A minibinder for a six-bladed beta-propeller

The target is a six-bladed beta-propeller from Desulfobulbaceae.

Target sequence: MYIADFYNQRIQVLAKDGSSVRQYGETGKIGIRKGRFNYPTDVALLPDNSLVVADAYNDRIQIFGADGRFVRKWGGLFGMNISGSRPGWFRTATGVTVGPENNIFVADFYNHRIQKFTRKGKFLAIIGTEGIAPASSIFPLI

Starting binder: MKFRIRLRGRDLPAELVRDPDEDGVYGVAVDADGPLLQFQARLDDDGRVTITEALVDNGEELTSDNPDIAAVLRRVARKAERVLAAAA

Here is the predicted structure of the unmutated complex.
């Protein structure tokens, strides 16, 4: 069982008997580096038991493997803890859910939207705008 | 670190950010008056910058297979070198 322990800056994994199996983050300590959190608010599991963490006040998503190792991060400029409103950027990423095709849906709270990503963190859509042509990557000469 | 960069005849605002997780890794965002161009950069021990990933804010990857994109990547890398050297 996975618990987002928001005020203690950690995710706990508990066995059926309530004993601690594993912890992510450092108890009571905000951290901006990988494997550390700034108020982690939600978690979700992929089918392979990889852990997806909404690292809310770092404006990023972190993924850990089933073995507890850091796998990847994203949000803003390549998961570098920068907030914003552009696609793939967050203003307080408070929630995560794993959906069809193992796509990751992120509740982007202060931007008032849900964003959809591949499990590798590639931006796919802002929910409710699918089928609207995204801004082109055009410089006019490409 | 905020700066300006000239890309394809346009003078554009940009920002360079240090990755908190990996020494020598930086992000560069260039505001192309609509789309935001986003670059991941690596600084080596010789002060040279290589662009390791490039995106537009819709998630489209920018690859050096296109010569115009390759020129943009080189321009960004060289400008990042100068910005980082001046800040040292």
């Amino acid at each position: 069982m996975y618990i987002a322990d928001f005020y203690n800056q950690r995710i706990q994994v508990l066995a059926k008997d309530g004993s601690s199996v594993r912890q992510y983050g450092e108890t009571g300590k905000i951290g901006i580096r990988k494997g550390r959190f700034n108020y982690p608010t939600d978690v979700a599991l992929l089918p392979d038991n990889s852990l997806v963490v909404a690292d809310a006040y770092n404006d990023r998503i972190q993924i850990f493997g089933a073995d507890g190792r850091f796998v990847r991060k994203w949000g803003g400029l390549f998961g570098m803890n920068i907030s914003g409103s552009r696609p793939g950027w967050f203003r307080t990423a408070t929630g995560v859910t794993v959906g069809p095709e193992n796509n990751i849906f992120v509740a982007d709270f202060y931007n008032h939207r849900i964003q959809k990503f591949t499990r590798k963190g590639k931006f796919l859509a802002i929910i409710g705008t699918e089928g609207i042509a995204p801004a082109s990557s055009i410089f006019p000469l490409i | 670190m905020k700066f300006r960069i000239r890309l394809r005849g346009r003078d554009l605002p940009a920002e360079l950010v240090r990755d908190p997780d990996e020494d020598g890794v930086y992000g560069v965002a260039v505001d192309a008056d609509g789309p935001l161009l986003q670059f991941q950069a690596r600084l080596d021990d010789d002060g040279r910058v290589t662009i390791t990933e490039a995106l537009v804010d819709n998630g489209e990857e920018l690859t050096s297979d296109n010569p115009d994109i390759a020129a943009v990547l080189r321009r960004v890398a060289r400008k990042a070198e100068r910005v980082l050297a001046a800040a040292a």

All structures and binding outcomes here are computational predictions, and none has been measured.

Round 1. With tryptophan in place of Leu37, tyrosine in place of Asp57 and aspartate in place of Glu60, the binder is predicted to grip the target worse. Position 37 leaves target Phe139, and the uncharged Tyr57 keeps target Pro87 but loses the salt bridge to Arg86. Position 60 trades a hydrogen bond with target Ser137 for a salt bridge with Lys122, apparently too little compensation. The starting binder remains the template, the best design so far, on which each round builds.

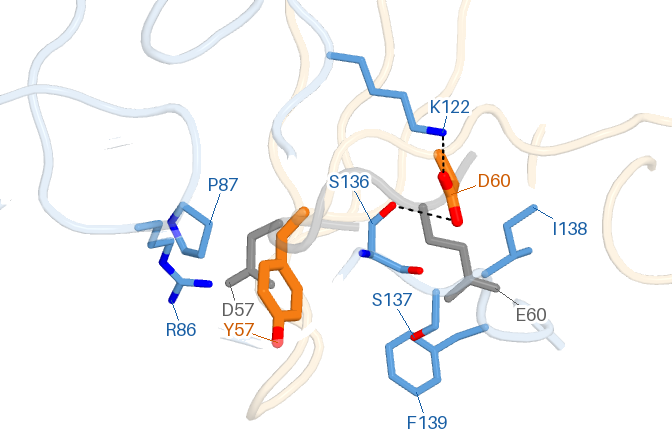
Tyrosine in place of Asp57 and aspartate in place of Glu60 near target Arg86, Pro87, Lys122 and Ser137, with old side chains gray, new ones orange and target residues blue. Here and below, any dashes link polar atoms that lie close in one sampled model; the text follows the consensus of the predictions, so the two can differ.

Round 2. The predicted outcome for glycine in place of Arg8, alanine in place of Gln38 and aspartate in place of Asn58 is a large loss against the template. No reliable placement of the binder emerges, so the new contacts are unknown. Gln38 lies against target Leu77, Phe78 and Trp89 in the template, and Arg8 against target Leu141, so trimming both plausibly removes needed packing.

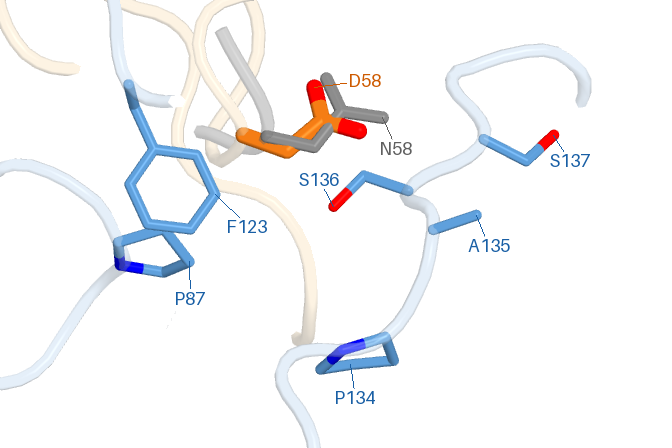
Aspartate in place of Asn58, near target Phe123, Ser136 and Ser137.

Round 3. Binding is evaluated for tyrosine in place of Val17 and valine in place of Ile69, which together are predicted to help. Position 17 still meets target Leu77 and Ile82, perhaps covering them more fully with its ring, and position 69 still meets target Ile142. Elsewhere, binder Glu53 and Leu55 engage target Lys122, and binder Asn58 hydrogen-bonds to the backbone of target Gly76, while the hydrogen bond from Gln38 to target Trp89 and the salt bridge of Asp57 lapse. This design becomes the template.

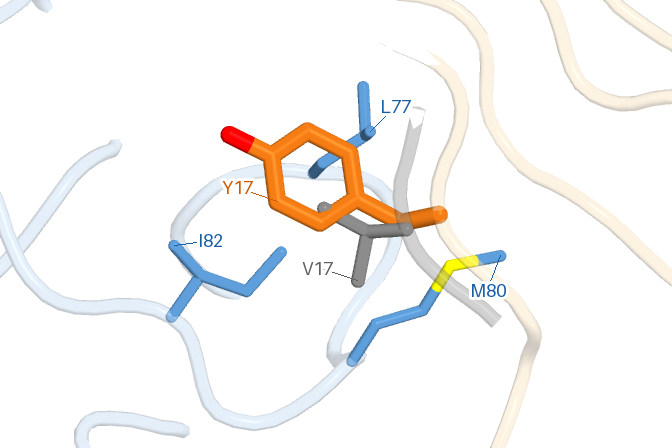
Tyrosine in place of Val17, near target Leu77, Met80 and Ile82.

Round 4. Owing to methionine in place of Gly27, isoleucine in place of Gln38 and phenylalanine in place of Gly59, the modelled complex weakens greatly. The former glycine sites add packing, around target Phe78 and Phe123 respectively. Ile38 retains target Leu77 and Phe78, but its side chain cannot reproduce glutamine's hydrogen bond to the Gly76 backbone. Binder Asp19 and Asp21 also lose salt bridges, suggesting that extra nonpolar contact does not repay the polar losses.

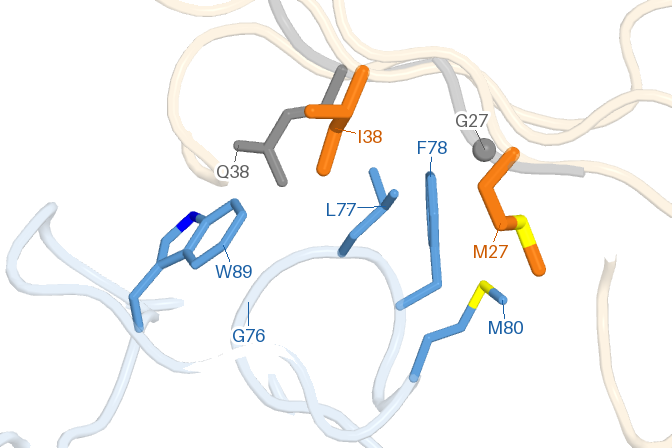
Isoleucine in place of Gln38 and methionine in place of Gly27, near target Gly76, Leu77, Phe78 and Met80.

Round 5. With asparagine in place of Arg8 and aspartate in place of Val69, the binder is expected to hold less well. Both positions, one in a loop and one in the helix, let go of target Ile142. Short polar side chains probably offer that isoleucine too little hydrocarbon.

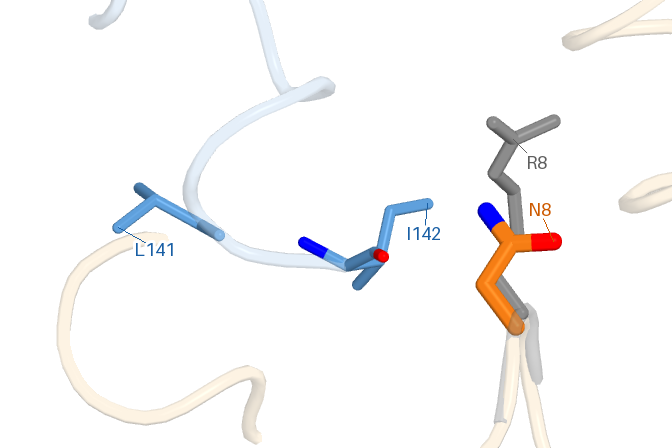
Asparagine in place of Arg8, near target Leu141 and Ile142.

Round 6. For glutamate in place of Asp21, tyrosine in place of Val28 and methionine in place of Asp68, the computed outcome is a large loss. In its loop, Asp21 pairs with target Arg60 and Lys73 and hydrogen-bonds to the Lys34 backbone, whereas Glu21 pairs only with target Arg33. The charge is unchanged, so length may matter. Tyr28 gains target Leu77 and Trp89, and position 68 stays on target Ile142.

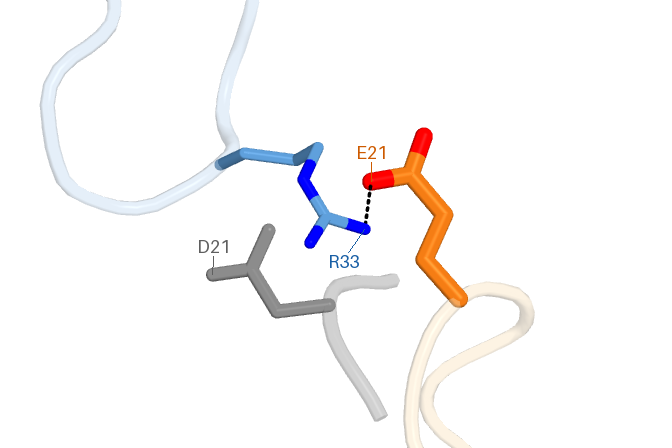
Glutamate in place of Asp21 near target Arg33, with the old binder laid onto the new pose.

Round 7. Binding is evaluated for glycine in place of Asp19, lysine in place of Gln40 and leucine in place of Ala41, which improve it in the prediction. Lys40, on strand 4, keeps target Phe78 and adds Met80, plausibly through its long hydrocarbon stem. Gly19 gives up a salt bridge to target Lys73, and Leu41 has no lasting target contact. Binder Asp21 loses target Arg60 and some packing but stays paired with Lys73. The contacts alone do not explain the gain. All three edits enter the template.

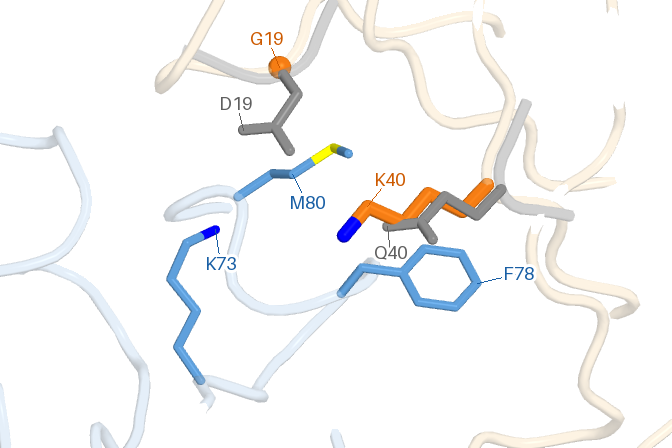
Lysine in place of Gln40 and glycine in place of Asp19, near target Lys73, Phe78 and Met80.

Round 8. Owing to leucine in place of Arg10, tryptophan in place of Asp21 and tyrosine in place of Leu55, the complex is predicted to weaken sharply. The binder docks differently, with position 10 moving from target Leu141 to Met80. Trp21 loses the bonds to target Arg33, Lys34 and Lys73, and Tyr55 leaves target Phe78 and Lys122. The rings may not fit the original arrangement.

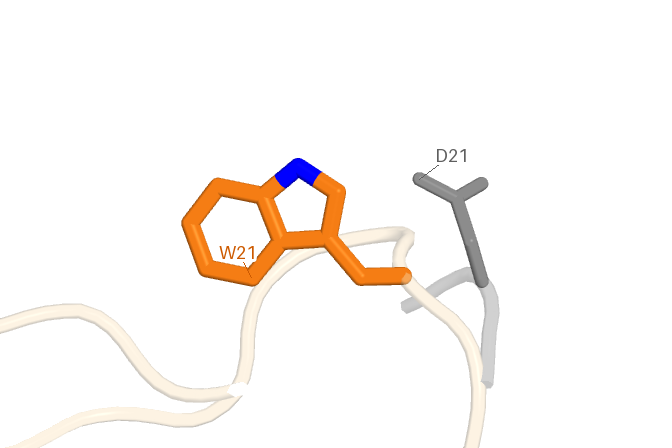
Tryptophan in place of Asp21, with the old binder laid onto the new pose and no target residue near enough to draw.

Round 9. With histidine in place of Arg10, arginine in place of Val56 and asparagine in place of Asp68, the predicted grip is worse. Position 10 moves from target Leu141 to Ile138, while position 56 leaves that isoleucine and joins Asn68 at target Ile142. New packing appears on target Phe139, but the lost salt bridge of binder Glu53 and hydrogen bond of Gln38 may outweigh it.

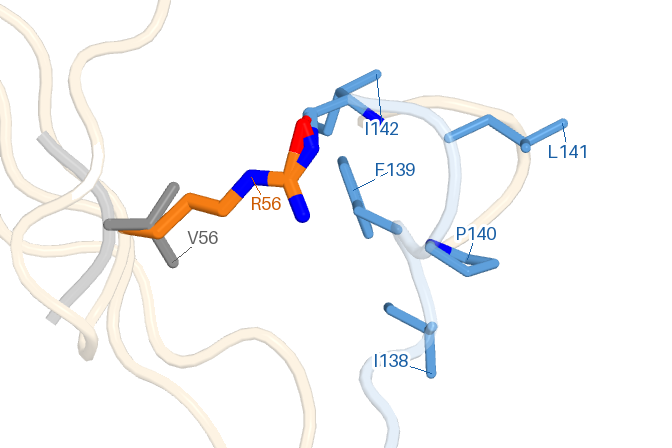
Arginine in place of Val56, near target Ile138 through Ile142.

Round 10. The modelled outcome for valine in place of Ala32 and arginine in place of Asn58, relative to the template, is a heavy loss. From its loop, Asn58 hydrogen-bonds to the target backbone at Gly76, Pro87 and Gly88, and its main chain pairs with that of Phe123. Arg58, probably too long for this niche, merely rests on target Ser136. Val32 gains target Phe139 without rescuing the design.

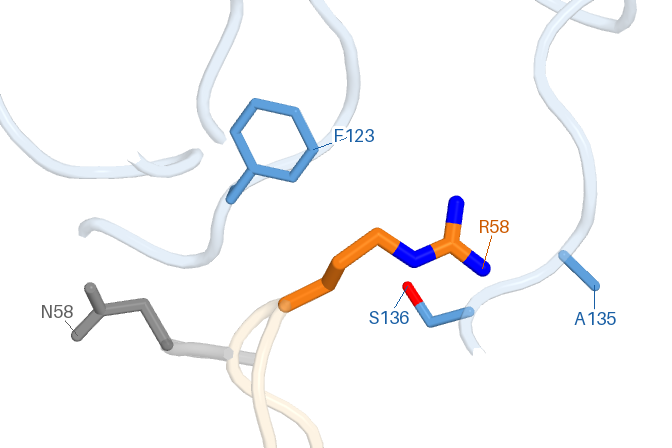
Arginine in place of Asn58 near target Phe123, Ala135 and Ser136, with the old binder laid onto the new pose.

Round 11. Binding is evaluated for glutamine in place of Glu53 and tyrosine in place of Val56, which are predicted to hurt it badly. Both sit on strand 5. Neutral Gln53 keeps target Phe78 but cannot form the salt bridge with Lys122, and position 56 shifts from target Ile138 to Ile142. Binder Asp31 also loses its salt bridge to target Arg86, suggesting a wider disturbance.

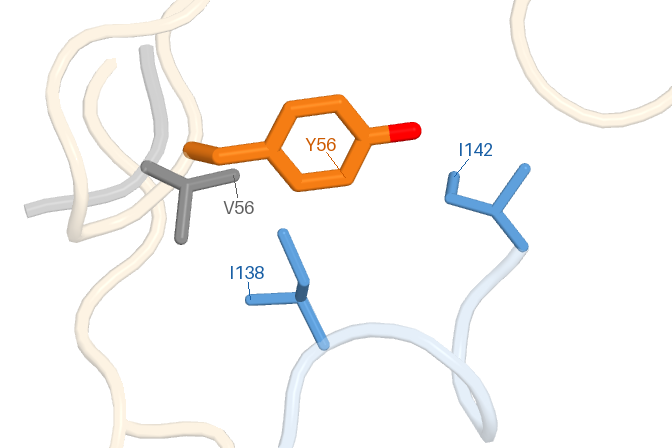
Tyrosine in place of Val56, near target Ile138 and Ile142.

Round 12. Owing to lysine in place of Leu37 and glutamine in place of Asn58, the computed complex is far weaker. Position 37 has little target contact in either form. The binder shifts, and Gln58 lies against target Ala135 without asparagine's hydrogen bonds. An extra methylene may be enough to misplace the amide, although the lysine could also contribute.

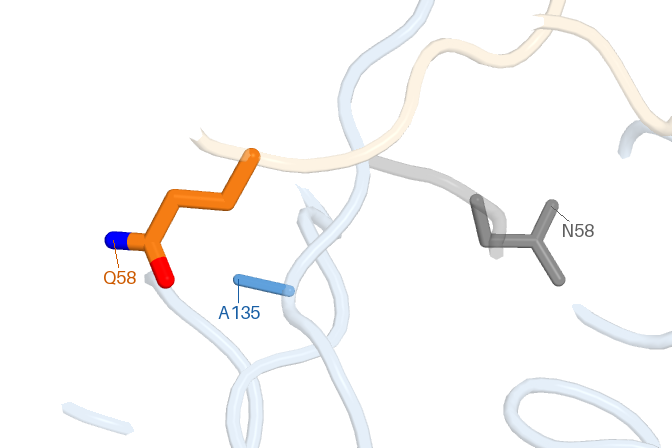
Glutamine in place of Asn58 near target Ala135, with the old binder laid onto the new pose.

Round 13. With histidine in place of Arg10, leucine in place of Phe39 and tyrosine in place of Leu55, the binder is predicted to grip far worse. It adopts another pose, with His10 on target Met80 and Tyr55 away from target Phe78 and Lys122. Position 39 loses its glancing contact. The resemblance to round 8 casts suspicion on Tyr55, though both rounds also replace Arg10.

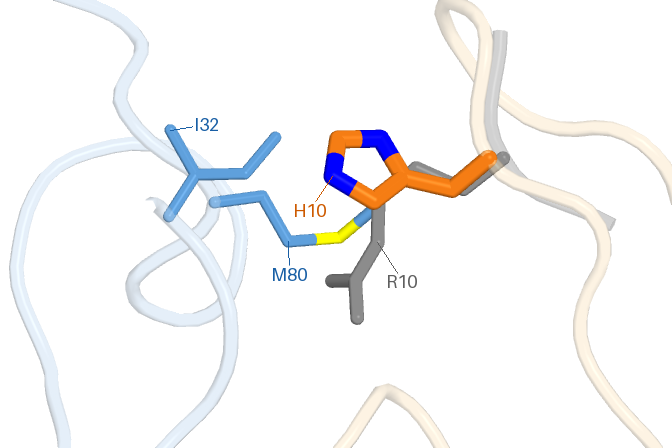
Histidine in place of Arg10 near target Ile32 and Met80, with the old binder laid onto the new pose.

Round 14. For aspartate in place of both Phe39 and Val56, and glutamate in place of Asp68, the expected outcome is a loss. Asp56 only grazes target Ile138, a nonpolar partner that presumably suits valine better. Positions 39 and 68 still have little or no target contact. Binder Asp57 regains a salt bridge to target Arg86, but binder Asp31 and Glu53 lose theirs.

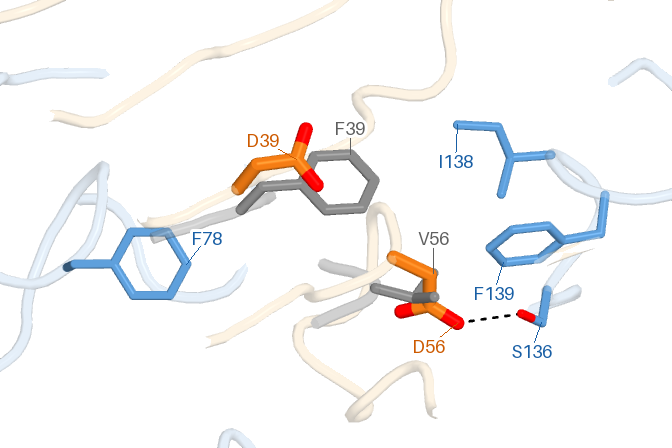
Aspartate in place of Val56 and of Phe39, near target Phe78, Ser136 and Ile138.

Round 15. Binding is evaluated for isoleucine in place of Gln38, glutamine in place of Asn58 and lysine in place of Gly59, which greatly impair it in the model. Gln58 keeps the main-chain pairing with target Phe123, which Lys59 also touches, and Ile38 keeps its packing. However, the hydrogen bonds from positions 38 and 58 to target Gly76 vanish, as do those from 58 to Pro87 and Gly88, again pointing to precisely placed amides.

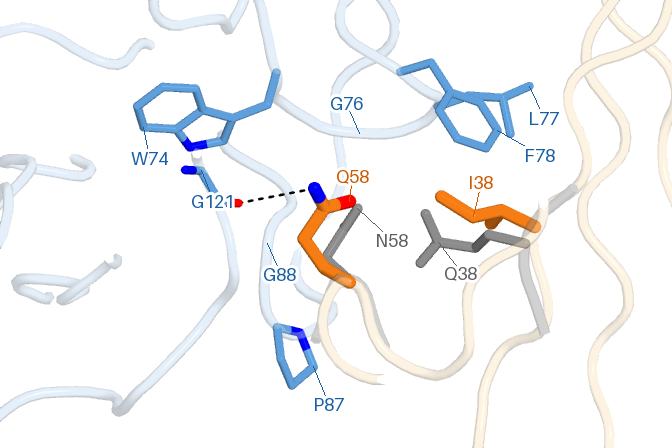
Glutamine in place of Asn58 and isoleucine in place of Gln38, near target Gly76, Phe78, Pro87 and Gly88.

Round 16. Owing to isoleucine in place of Leu12, methionine in place of Ala29 and serine in place of Asp68, the modelled complex weakens. The new side chains reach target Leu141, Trp89 and Ile142 respectively, while binder Pro35 leaves target Ile138. These changes, mostly gains in contact, do not explain the result.

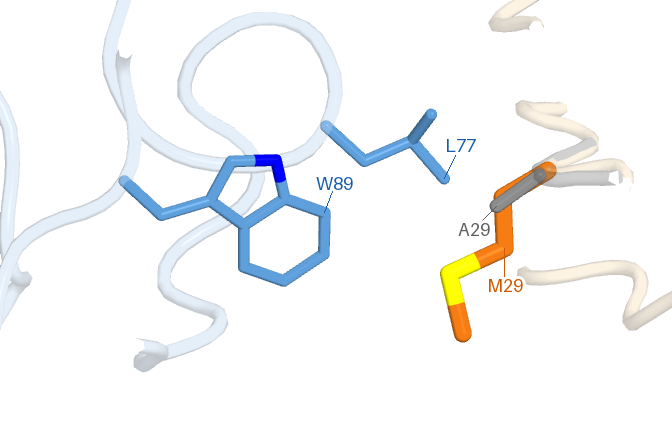
Methionine in place of Ala29, near target Leu77 and Trp89.

Round 17. With tryptophan in place of Asp21 and tyrosine in place of Gly27, the predicted grip is much worse. Trp21 leans on target Ile32 and Arg33 but lacks aspartate's hydrogen bonds and salt bridge. Tyr27, on strand 3, meets target Phe78 and Met80 and may crowd out binder Lys40, which loses that methionine.

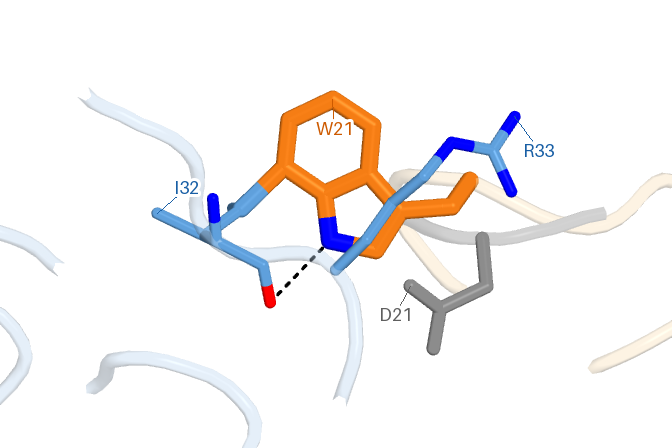
Tryptophan in place of Asp21 near target Ile32 and Arg33, with the old binder laid onto the new pose.

Round 18. The predicted outcome for aspartate in place of Glu53, leucine in place of Glu60 and lysine in place of Val72 is a large loss against the template. Asp53 still touches target Phe78 but loses the salt bridge to Lys122, probably for lack of reach. Neither Leu60 nor Lys72 engages the target consistently, and the hydrogen bond of binder Gln38 switches from target Gly76 to Trp89.

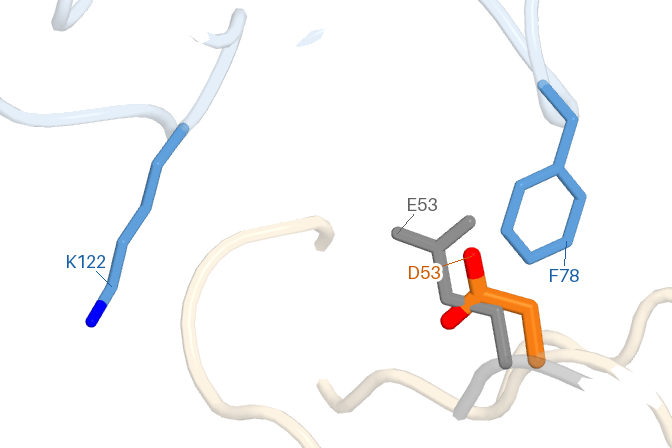
Aspartate in place of Glu53, near target Phe78 and Lys122.

The best design is the template from round 7, which carries Tyr17 and Val69 from round 3 along with Gly19, Lys40 and Leu41. It is predicted to bind far better than the starting binder, and its interface is modelled with confidence.

Final binder: MKFRIRLRGRDLPAELYRGPDEDGVYGVAVDADGPLLQFKLRLDDDGRVTITEALVDNGEELTSDNPDVAAVLRRVARKAERVLAAAA

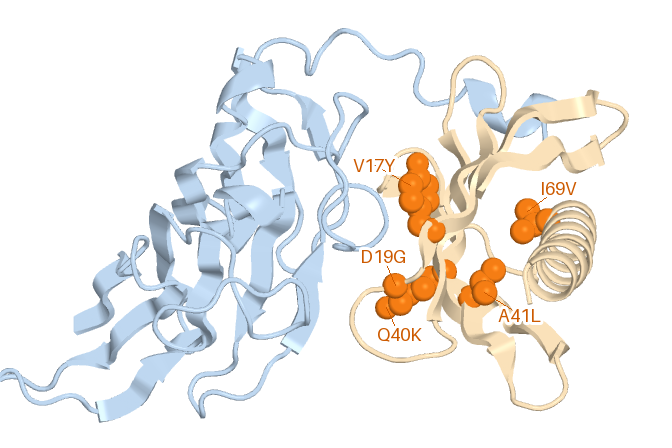
The whole final complex, with the target pale blue, the binder pale orange and the side chains that differ from the start as orange spheres.

The predictions favor polar side chains of the proper length, although every round combines edits and each preference is therefore an inference. Binder Asn58 and Gln38 supply amides to the target's loop backbone, Asp21 and Glu53 supply carboxylates to target Lys73 and Lys122 respectively, and Asp31 pairs with target Arg86.

Around these anchors, the predictions favor covering the target's nonpolar residues: a ring at binder position 17 for Leu77 and Ile82, a long side chain at 40 for Phe78 and Met80, leucine at 55 for Phe78, and compact aliphatic residues at 56 and 69 for Ile138 and Ile142. They disfavor resizing the side chains at 21, 38, 53 and 58 or removing their polar groups, adding bulk at Gly27, Gly59 or Leu55, and placing charge at 56 or 69. Extra packing that displaces the polar anchors repeatedly accompanies weaker predicted binding.